# Design review: a minibinder against a bacterial HEPN domain-containing protein

The starting design is an 85-residue helical minibinder that lays its second helix along the target, a bacterial HEPN domain-containing protein.

Target: MTNIEYWLTSSKDDFDTTEKLFASKKYNHSLFFVHLALEKILKAIIVSKTNKPALPIHDLVRLAESVILKLSEEEKIQLAEISTFNVAARYDDYKLQFYKKATLDYATKWIEIAKKLYSRFEKLI

Starting design: SNKKILEELEEEYAQQEYKSEEDEAIAIAKRAFLLAFRKRLKKGDEEDPELEAMLKEAMEDFQVMLKKFGVPPSKKEIALFKAVQ

Structure prediction before any mutation:
């Protein structure tokens, strides 16, 4: 399995996990996995364009800026927010009450944003 | 000015090397705060209570991460915290 195939396959699996967790009303967990899906597709793009291993980081803004020349300011803000879902899952006191904040409405909004970003990124592979 | 301080902090973020997962977590929280602050600067004198609430939340989340790992805020960061209040 190539490095690109590895990242892309793992990304699609995490996106499937995102949707299953959302359907089960596990919204904070769903948001964590949507971050992982975006991280991995960005890593697939990095390997595709550079033929070098992607940096082992979770920061979506840094990953995207390394290979995507025309991020809008809104896309940067969206990637920055989605990156915080990773931090919130790892550190209990970051975004205190994130568990309560991750309502149906909040998760619906951010997963839809993430789907649009994911679709754009798929076209770059 | 606050715009100049913001620009310097954004440059520091862009050049930062992550030495640990903790450094990255702090940087992600910092970036979220800096982006919220930039959005407030673009509004200028226009009142936007939702934006102010988002900015305050991003600031507090960043401060929590600094405190959690025993990292004091820099002078530039303190200046921006005061500008939010």
């Amino acid at each position: 399995m190539t490095n690109i195939e590895y990242w892309l396959t793992s990304s699609k699996d995490d996106f499937d996990t995102t949707e299953k967790l959302f359907a089960s009303k596990k919204y904070n967990h769903s948001l964590f996995f949507v971050h992982l899906a975006l991280e991995k597709i960005l890593k697939a793009i990095i390997v595709s364009k550079t033929n070098k291993p992607a940096l082992p980081i979770h920061d979506l803004v840094r990953l995207a800026e390394s290979v995507i020349l025309k991020l809008s300011e809104e896309e940067k803000i969206q990637l920055a927010e989605i990156s915080t879902f990773n931090v919130a899952a790892r550190y209990d006191d970051y975004k205190l009450q994130f568990y309560k904040k991750a309502t149906l409405d909040y998760a619906t909004k951010w997963i839809e944003i993430a789907k649009k970003l994911y679709s754009r990124f798929e076209k770059l592979i | 000015s606050n715009k100049k301080i913001l620009e310097e902090l954004e440059e520091e973020y862009a050049q930062q090397e992550y030495k640990s997962e903790e450094d990255e977590a702090i940087a992600i929280a910092k970036r979220a705060f800096l982006l919220a602050f930039r959005k407030r600067l673009k509004k200028g004198d226009e009142e936007d209570p939702e934006l102010e609430a988002m900015l305050k939340e991003a600031m507090e989340d960043f401060q929590v991460m600094l405190k959690k790992f025993g990292v004091p805020p820099s002078k530039k960061e303190i200046a921006l915290f005061k500008a939010v209040q």

On helix 2, E24 hydrogen-bonds to the backbone of target loop residues H58 and D59, while A25 and I28 rest against target V87. Binder Y13 and Y18 meet target D59 and R62 on one flank, and helix 3 covers target Y91 and Y94 on the other.

All structures, and all gains or losses in binding, are computed rather than measured. Each step edits the incumbent, meaning the best binder so far.

## The central helix and its flanks

I28N+D61E is expected to lower affinity sharply. Binder I28 lies against target D59, S83, T84 and V87, and D61 pairs with target K95. The variant cannot be placed reliably on the target. A polar amide in isoleucine's snug site is a plausible cause, though the edits are not separated.

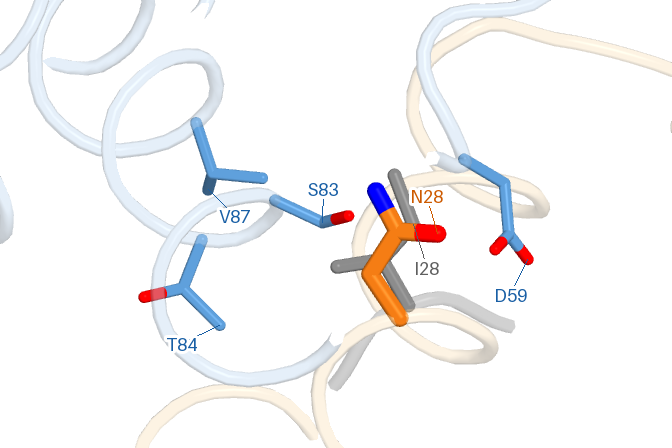
I28N beside target D59, S83, T84 and V87, with the old side chain gray, the new one orange and target residues blue. These views use one predicted model apiece and draw its polar contacts as dashes; the discussion ignores those that don't recur across predictions.

In the Y18F+A25V variant, the binder's predicted hold is weaker. F18 still leans on target R62 but lacks the hydroxyl that bonded to target D59. V25 keeps alanine's partners, target V87 and Y91. The lost hydrogen bond is the visible cost, although valine's bulk may contribute.

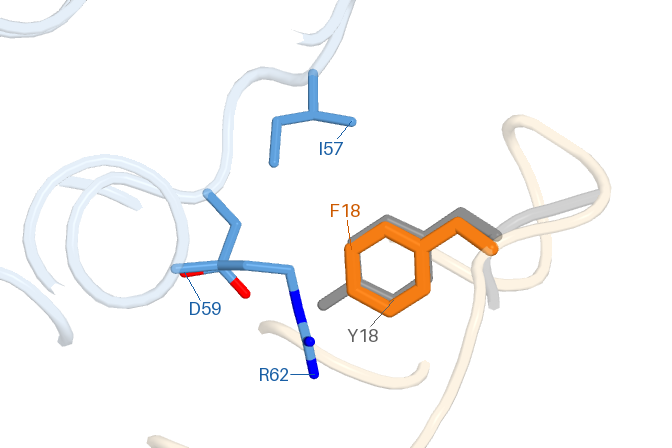
Y18F with target I57, D59 and R62.

For E21K, the computed call is that binding is down. The glutamate's salt bridge to target R90 disappears, and the lysine only grazes target Y91. The likely cost is exchanging an attraction for a like charge near the arginine.

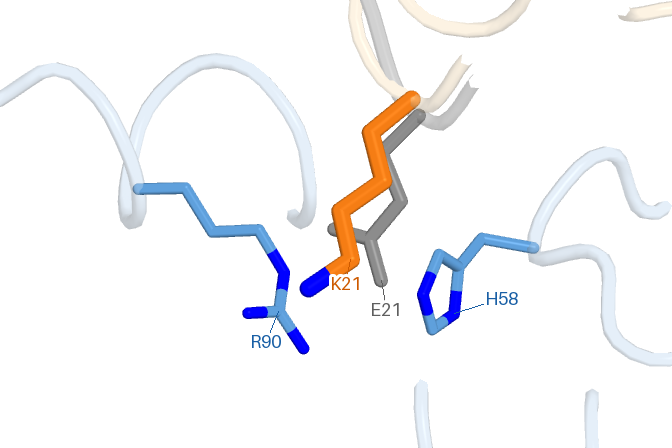
E21K with target H58 and R90.

Next to the incumbent, A14W+E24Y is predicted to bind far worse. A14 only brushes target R62, whereas E24 fits against target I57, H58 and D59 and bonds to that loop's backbone. No dependable complex emerges. Losing the carboxylate is the likelier problem, but the tryptophan cannot be cleared.

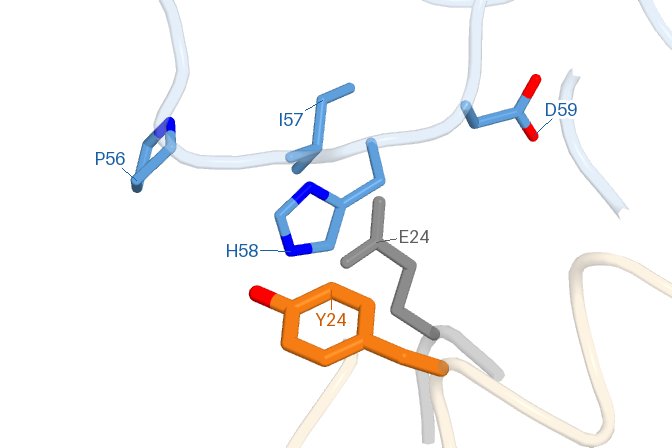
E24Y with target P56, I57, H58 and D59.

Under E57Q+M65W, modelled affinity moves downward. Binder Q57 gives up the salt bridge to target K101. W65 retains methionine's partners, target V87, Y91 and Y94, but binder A25 and D61 lose touch with those tyrosines, suggesting that the larger ring displaces its neighbors.

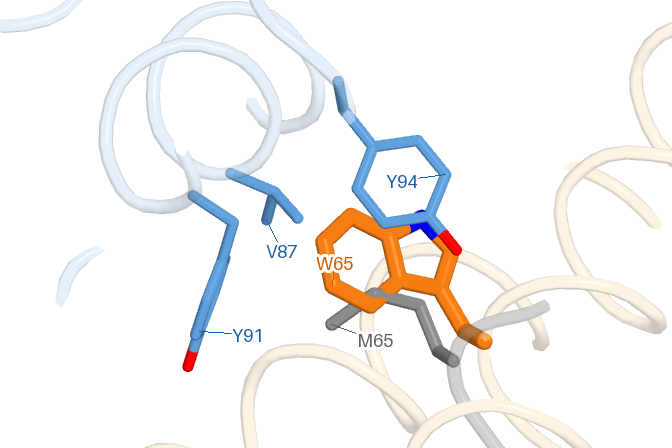
M65W with target V87, Y91 and Y94.

Once E24Y+L35F is in the sequence, affinity is expected to be much lower. In the incumbent, E24 grips the target loop and L35 touches target I77, while the variant has no trustworthy placement. Two large losses now share E24Y, which points toward that edit.

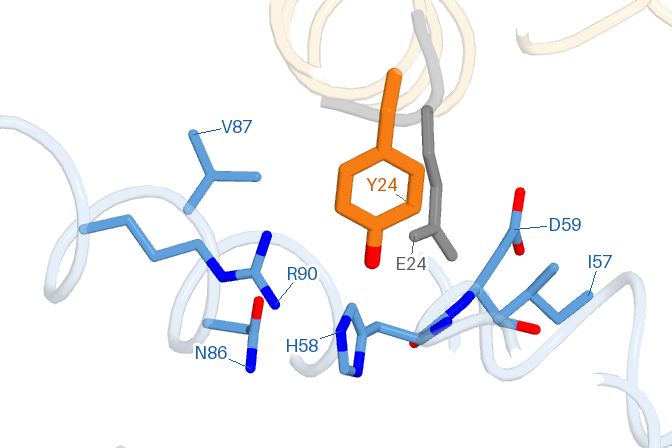
E24Y with target I57, H58, D59, N86, V87 and R90.

A25Q+A29M is expected to reduce affinity. Q25 adds a hydrogen bond to target Y91, and M29 reaches target T84 and V87 as well as Y94, but binder M65 loses target Y91. Crowding around that tyrosine may outweigh the added contacts. The starting design remains the incumbent.

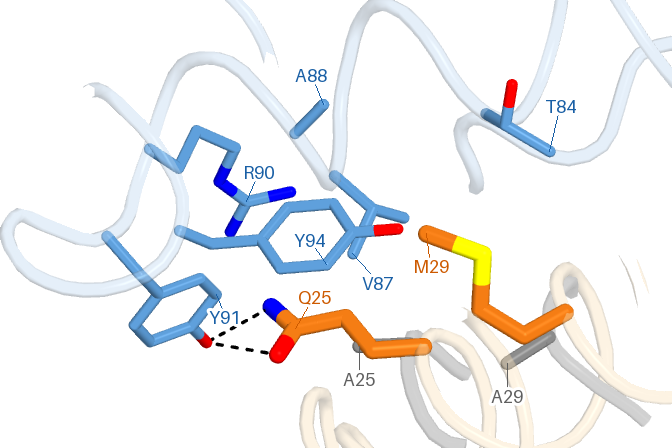
A25Q+A29M with target T84, V87, A88, R90, Y91 and Y94.

## Around target D59 and R62

In the Y13V+E57D variant, the modelled hold is stronger. V13 keeps the backbone hydrogen bond to target R62 but sheds tyrosine's packing there and its bond to target D59. Binder D57 loses the bridge to target K101. Meanwhile, binder R31 gains a salt bridge to target D59 and packing against target V61, so removing the tyrosine may let the arginine settle in. Neither edit is isolated, and both carry forward in the new incumbent.

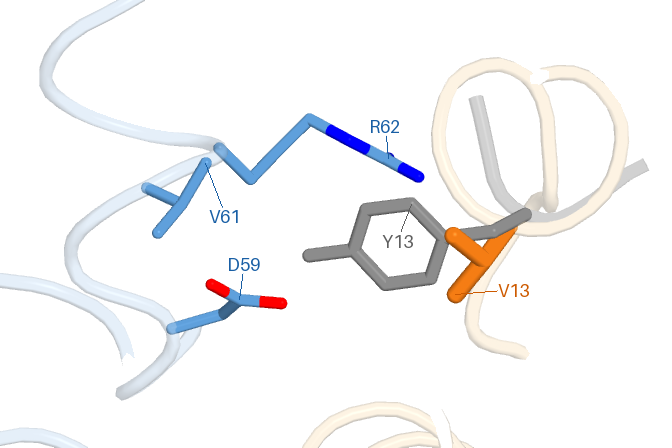
Y13V with target D59, V61 and R62.

The prediction for E24N+R31Q is that binding is steeply down. E24 holds the backbone of target H58 and D59, and R31 pairs with the D59 side chain. With neutral amides at both positions, no reliable binding mode is found, plausibly because two attachments to one loop weaken together.

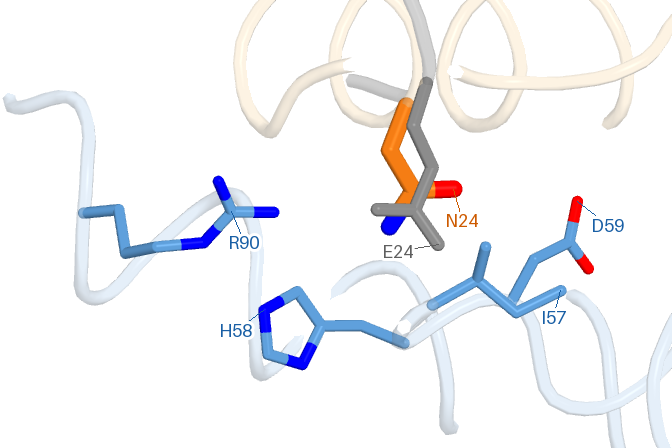
E24N, laid onto the earlier design's pose, with target I57, H58, D59 and R90.

Compared with the incumbent, A14S+F69D is predicted to bind worse. Position 14 loses the backbone hydrogen bond it now makes to target R62, and D69 abandons phenylalanine's contact with target Y91. Binder D61 also parts from target K95. Either edit could be responsible, as each loosens one flank.

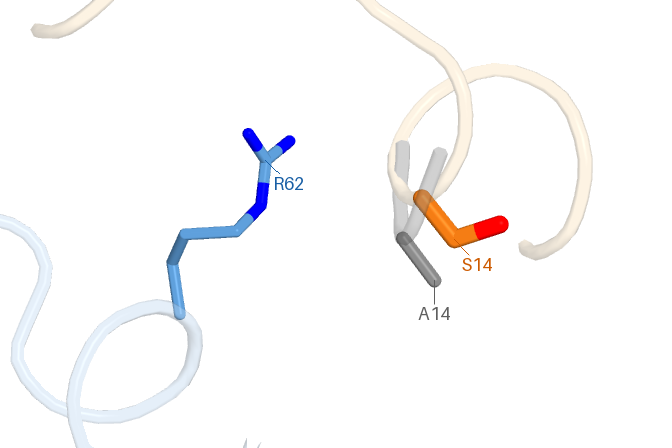
A14S with target R62.

Under Q16M+E24D, computed affinity hardly moves. M16 preserves the hydrogen bond to target R62, which runs through the backbone. D24 still bonds to the backbone of target H58 and D59 and adds a salt bridge to target R90. A shorter acid apparently serves here, but the incumbent stays.

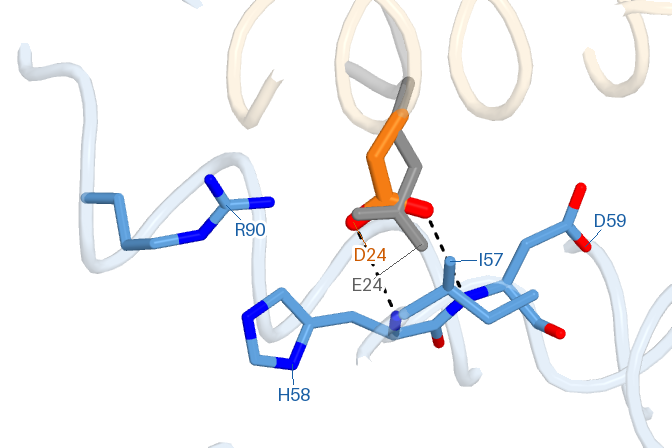
E24D with target I57, H58, D59 and R90.

## The edge near target E73 and I77

With L35F+K39M in the sequence, predicted affinity is lower. F35 extends leucine's contacts with target K76 and I77 to V61 and A80, while M39 stays on target I77. Farther off, binder A29 loses target Y94, and binder D61 trades target K95 for K101. The bigger ring may shift how the binder sits.

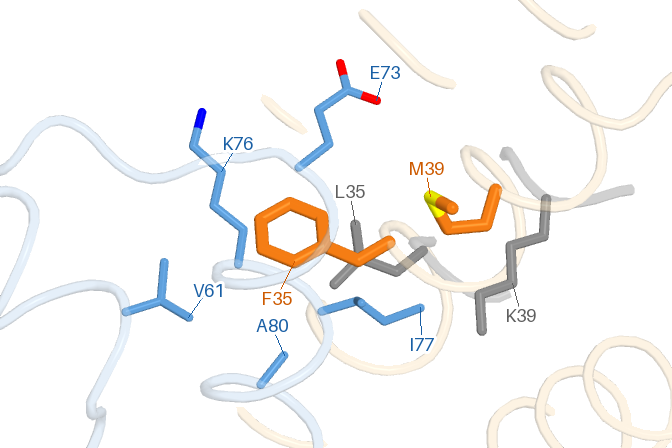
L35F+K39M with target V61, E73, K76, I77 and A80.

R38K is expected to leave affinity essentially intact. Arginine scarcely reaches target E73, whereas lysine forms a salt bridge with it. An ion pair at the rim may gain little over contact with water, and the edit is not kept.

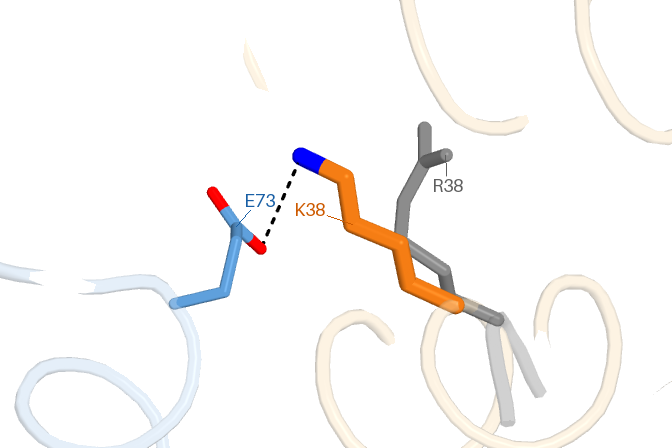
R38K with target E73.

## The target's H58 loop and V87 patch

In the Y18K+E24M variant, the predicted hold is far weaker. K18 loses tyrosine's contacts with target I57, D59 and R62. M24 merely skims target I57 and H58, without the backbone hydrogen bonds. Both edits strip contacts from the same loop, so their shares are unclear.

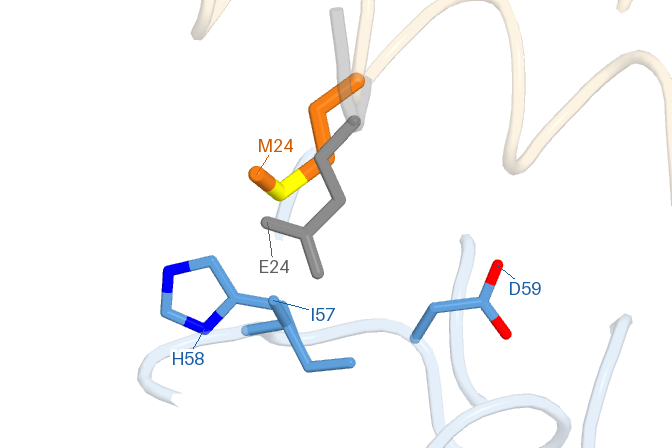
E24M with target I57, H58 and D59.

For A29M alone, the computed call is that binding is up. Alanine touches only target Y94, while methionine reaches target T84, V87 and A88, probably filling spare room with a flexible hydrophobic chain. This casts suspicion on A25Q in the earlier pairing, although the background has changed. A29M joins the incumbent.

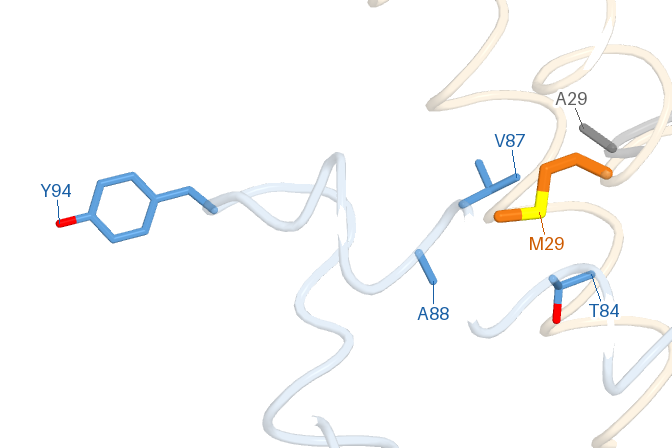
A29M with target T84, V87, A88 and Y94.

Next to this incumbent, E24L is predicted to bind far worse. Leucine makes only glancing contact with target H58 and D59, and its side chain cannot accept hydrogen bonds from their backbone. As a lone edit, it is the clearest evidence that this site depends on the acid's polar contacts.

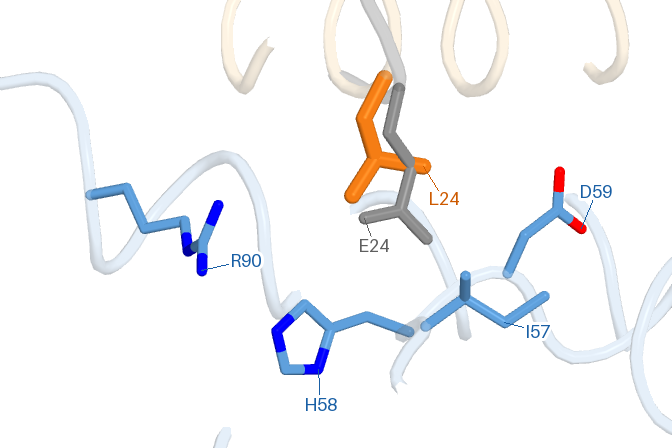
E24L with target I57, H58, D59 and R90.

## The target helices from I77 to Y94

Under A32R+A36V, modelled affinity moves upward. A32 hardly reaches target A80 and T84, but R32 lies along target A80 and E81 and forms a salt bridge with E81, despite the nearby positive charge of target K101. V36 gains only a faint contact with target I77. The arginine looks the likelier contributor, though it is not tested alone, and both edits carry forward.

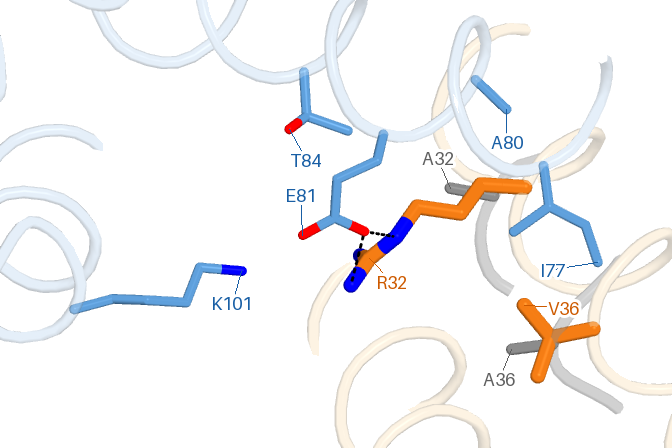
A32R+A36V with target I77, A80, E81, T84 and K101.

Once E21R+K68I is in place, expected affinity is about the same. R21 loses the salt bridge to target R90, and I68 swaps lysine's bridge to target D93 for packing against target D93 and Y94. Since E21K alone is unfavorable, I68 may offset a cost, but the contacts do not settle this. Neither edit is kept.

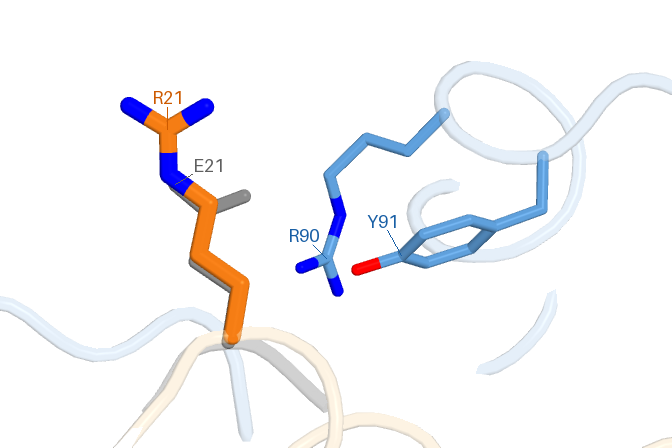
E21R with target R90 and Y91.

## The whole interface

The best design carries Y13V+A29M+A32R+A36V+E57D. It is predicted to bind far better than the start, and its interface is modelled with confidence.

Best design: SNKKILEELEEEVAQQEYKSEEDEAIAIMKRRFLLVFRKRLKKGDEEDPELEAMLKDAMEDFQVMLKKFGVPPSKKEIALFKAVQ

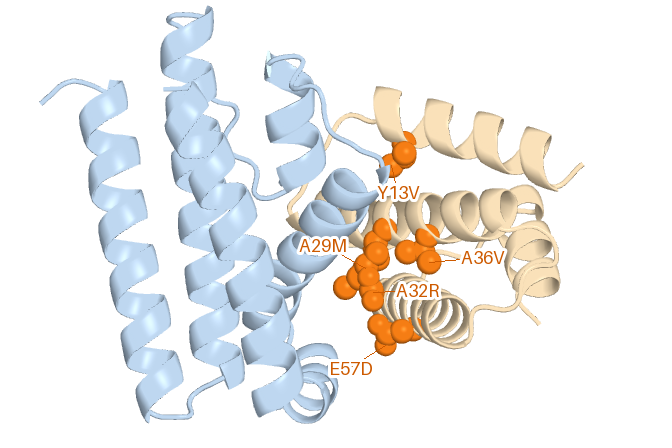
The final complex, with the target pale blue, the binder pale orange and side chains that differ from the start as orange spheres.

Above all, the predictions favor an acid at binder position 24, facing the backbone of target H58 and D59. Glutamate or aspartate serves, whereas every variant with tyrosine, asparagine, methionine or leucine there fares far worse. Paired edits also support keeping binder Y18 and R31 against target D59, with a smaller residue such as valine at 13.

Over target T84, V87, Y91 and Y94, the predictions favor fitted hydrophobic side chains: methionine at binder position 29 and, less directly, A25, I28, M65 and F69. Around that core, they favor binder E21 opposite target R90 and probably binder R32 opposite target E81.

They disfavor lysine at binder position 21 and, on evidence from paired edits, polar replacements at 28 or 69 and extra bulk at 25, 35 or 65. Added contacts alone do not ensure better predicted binding.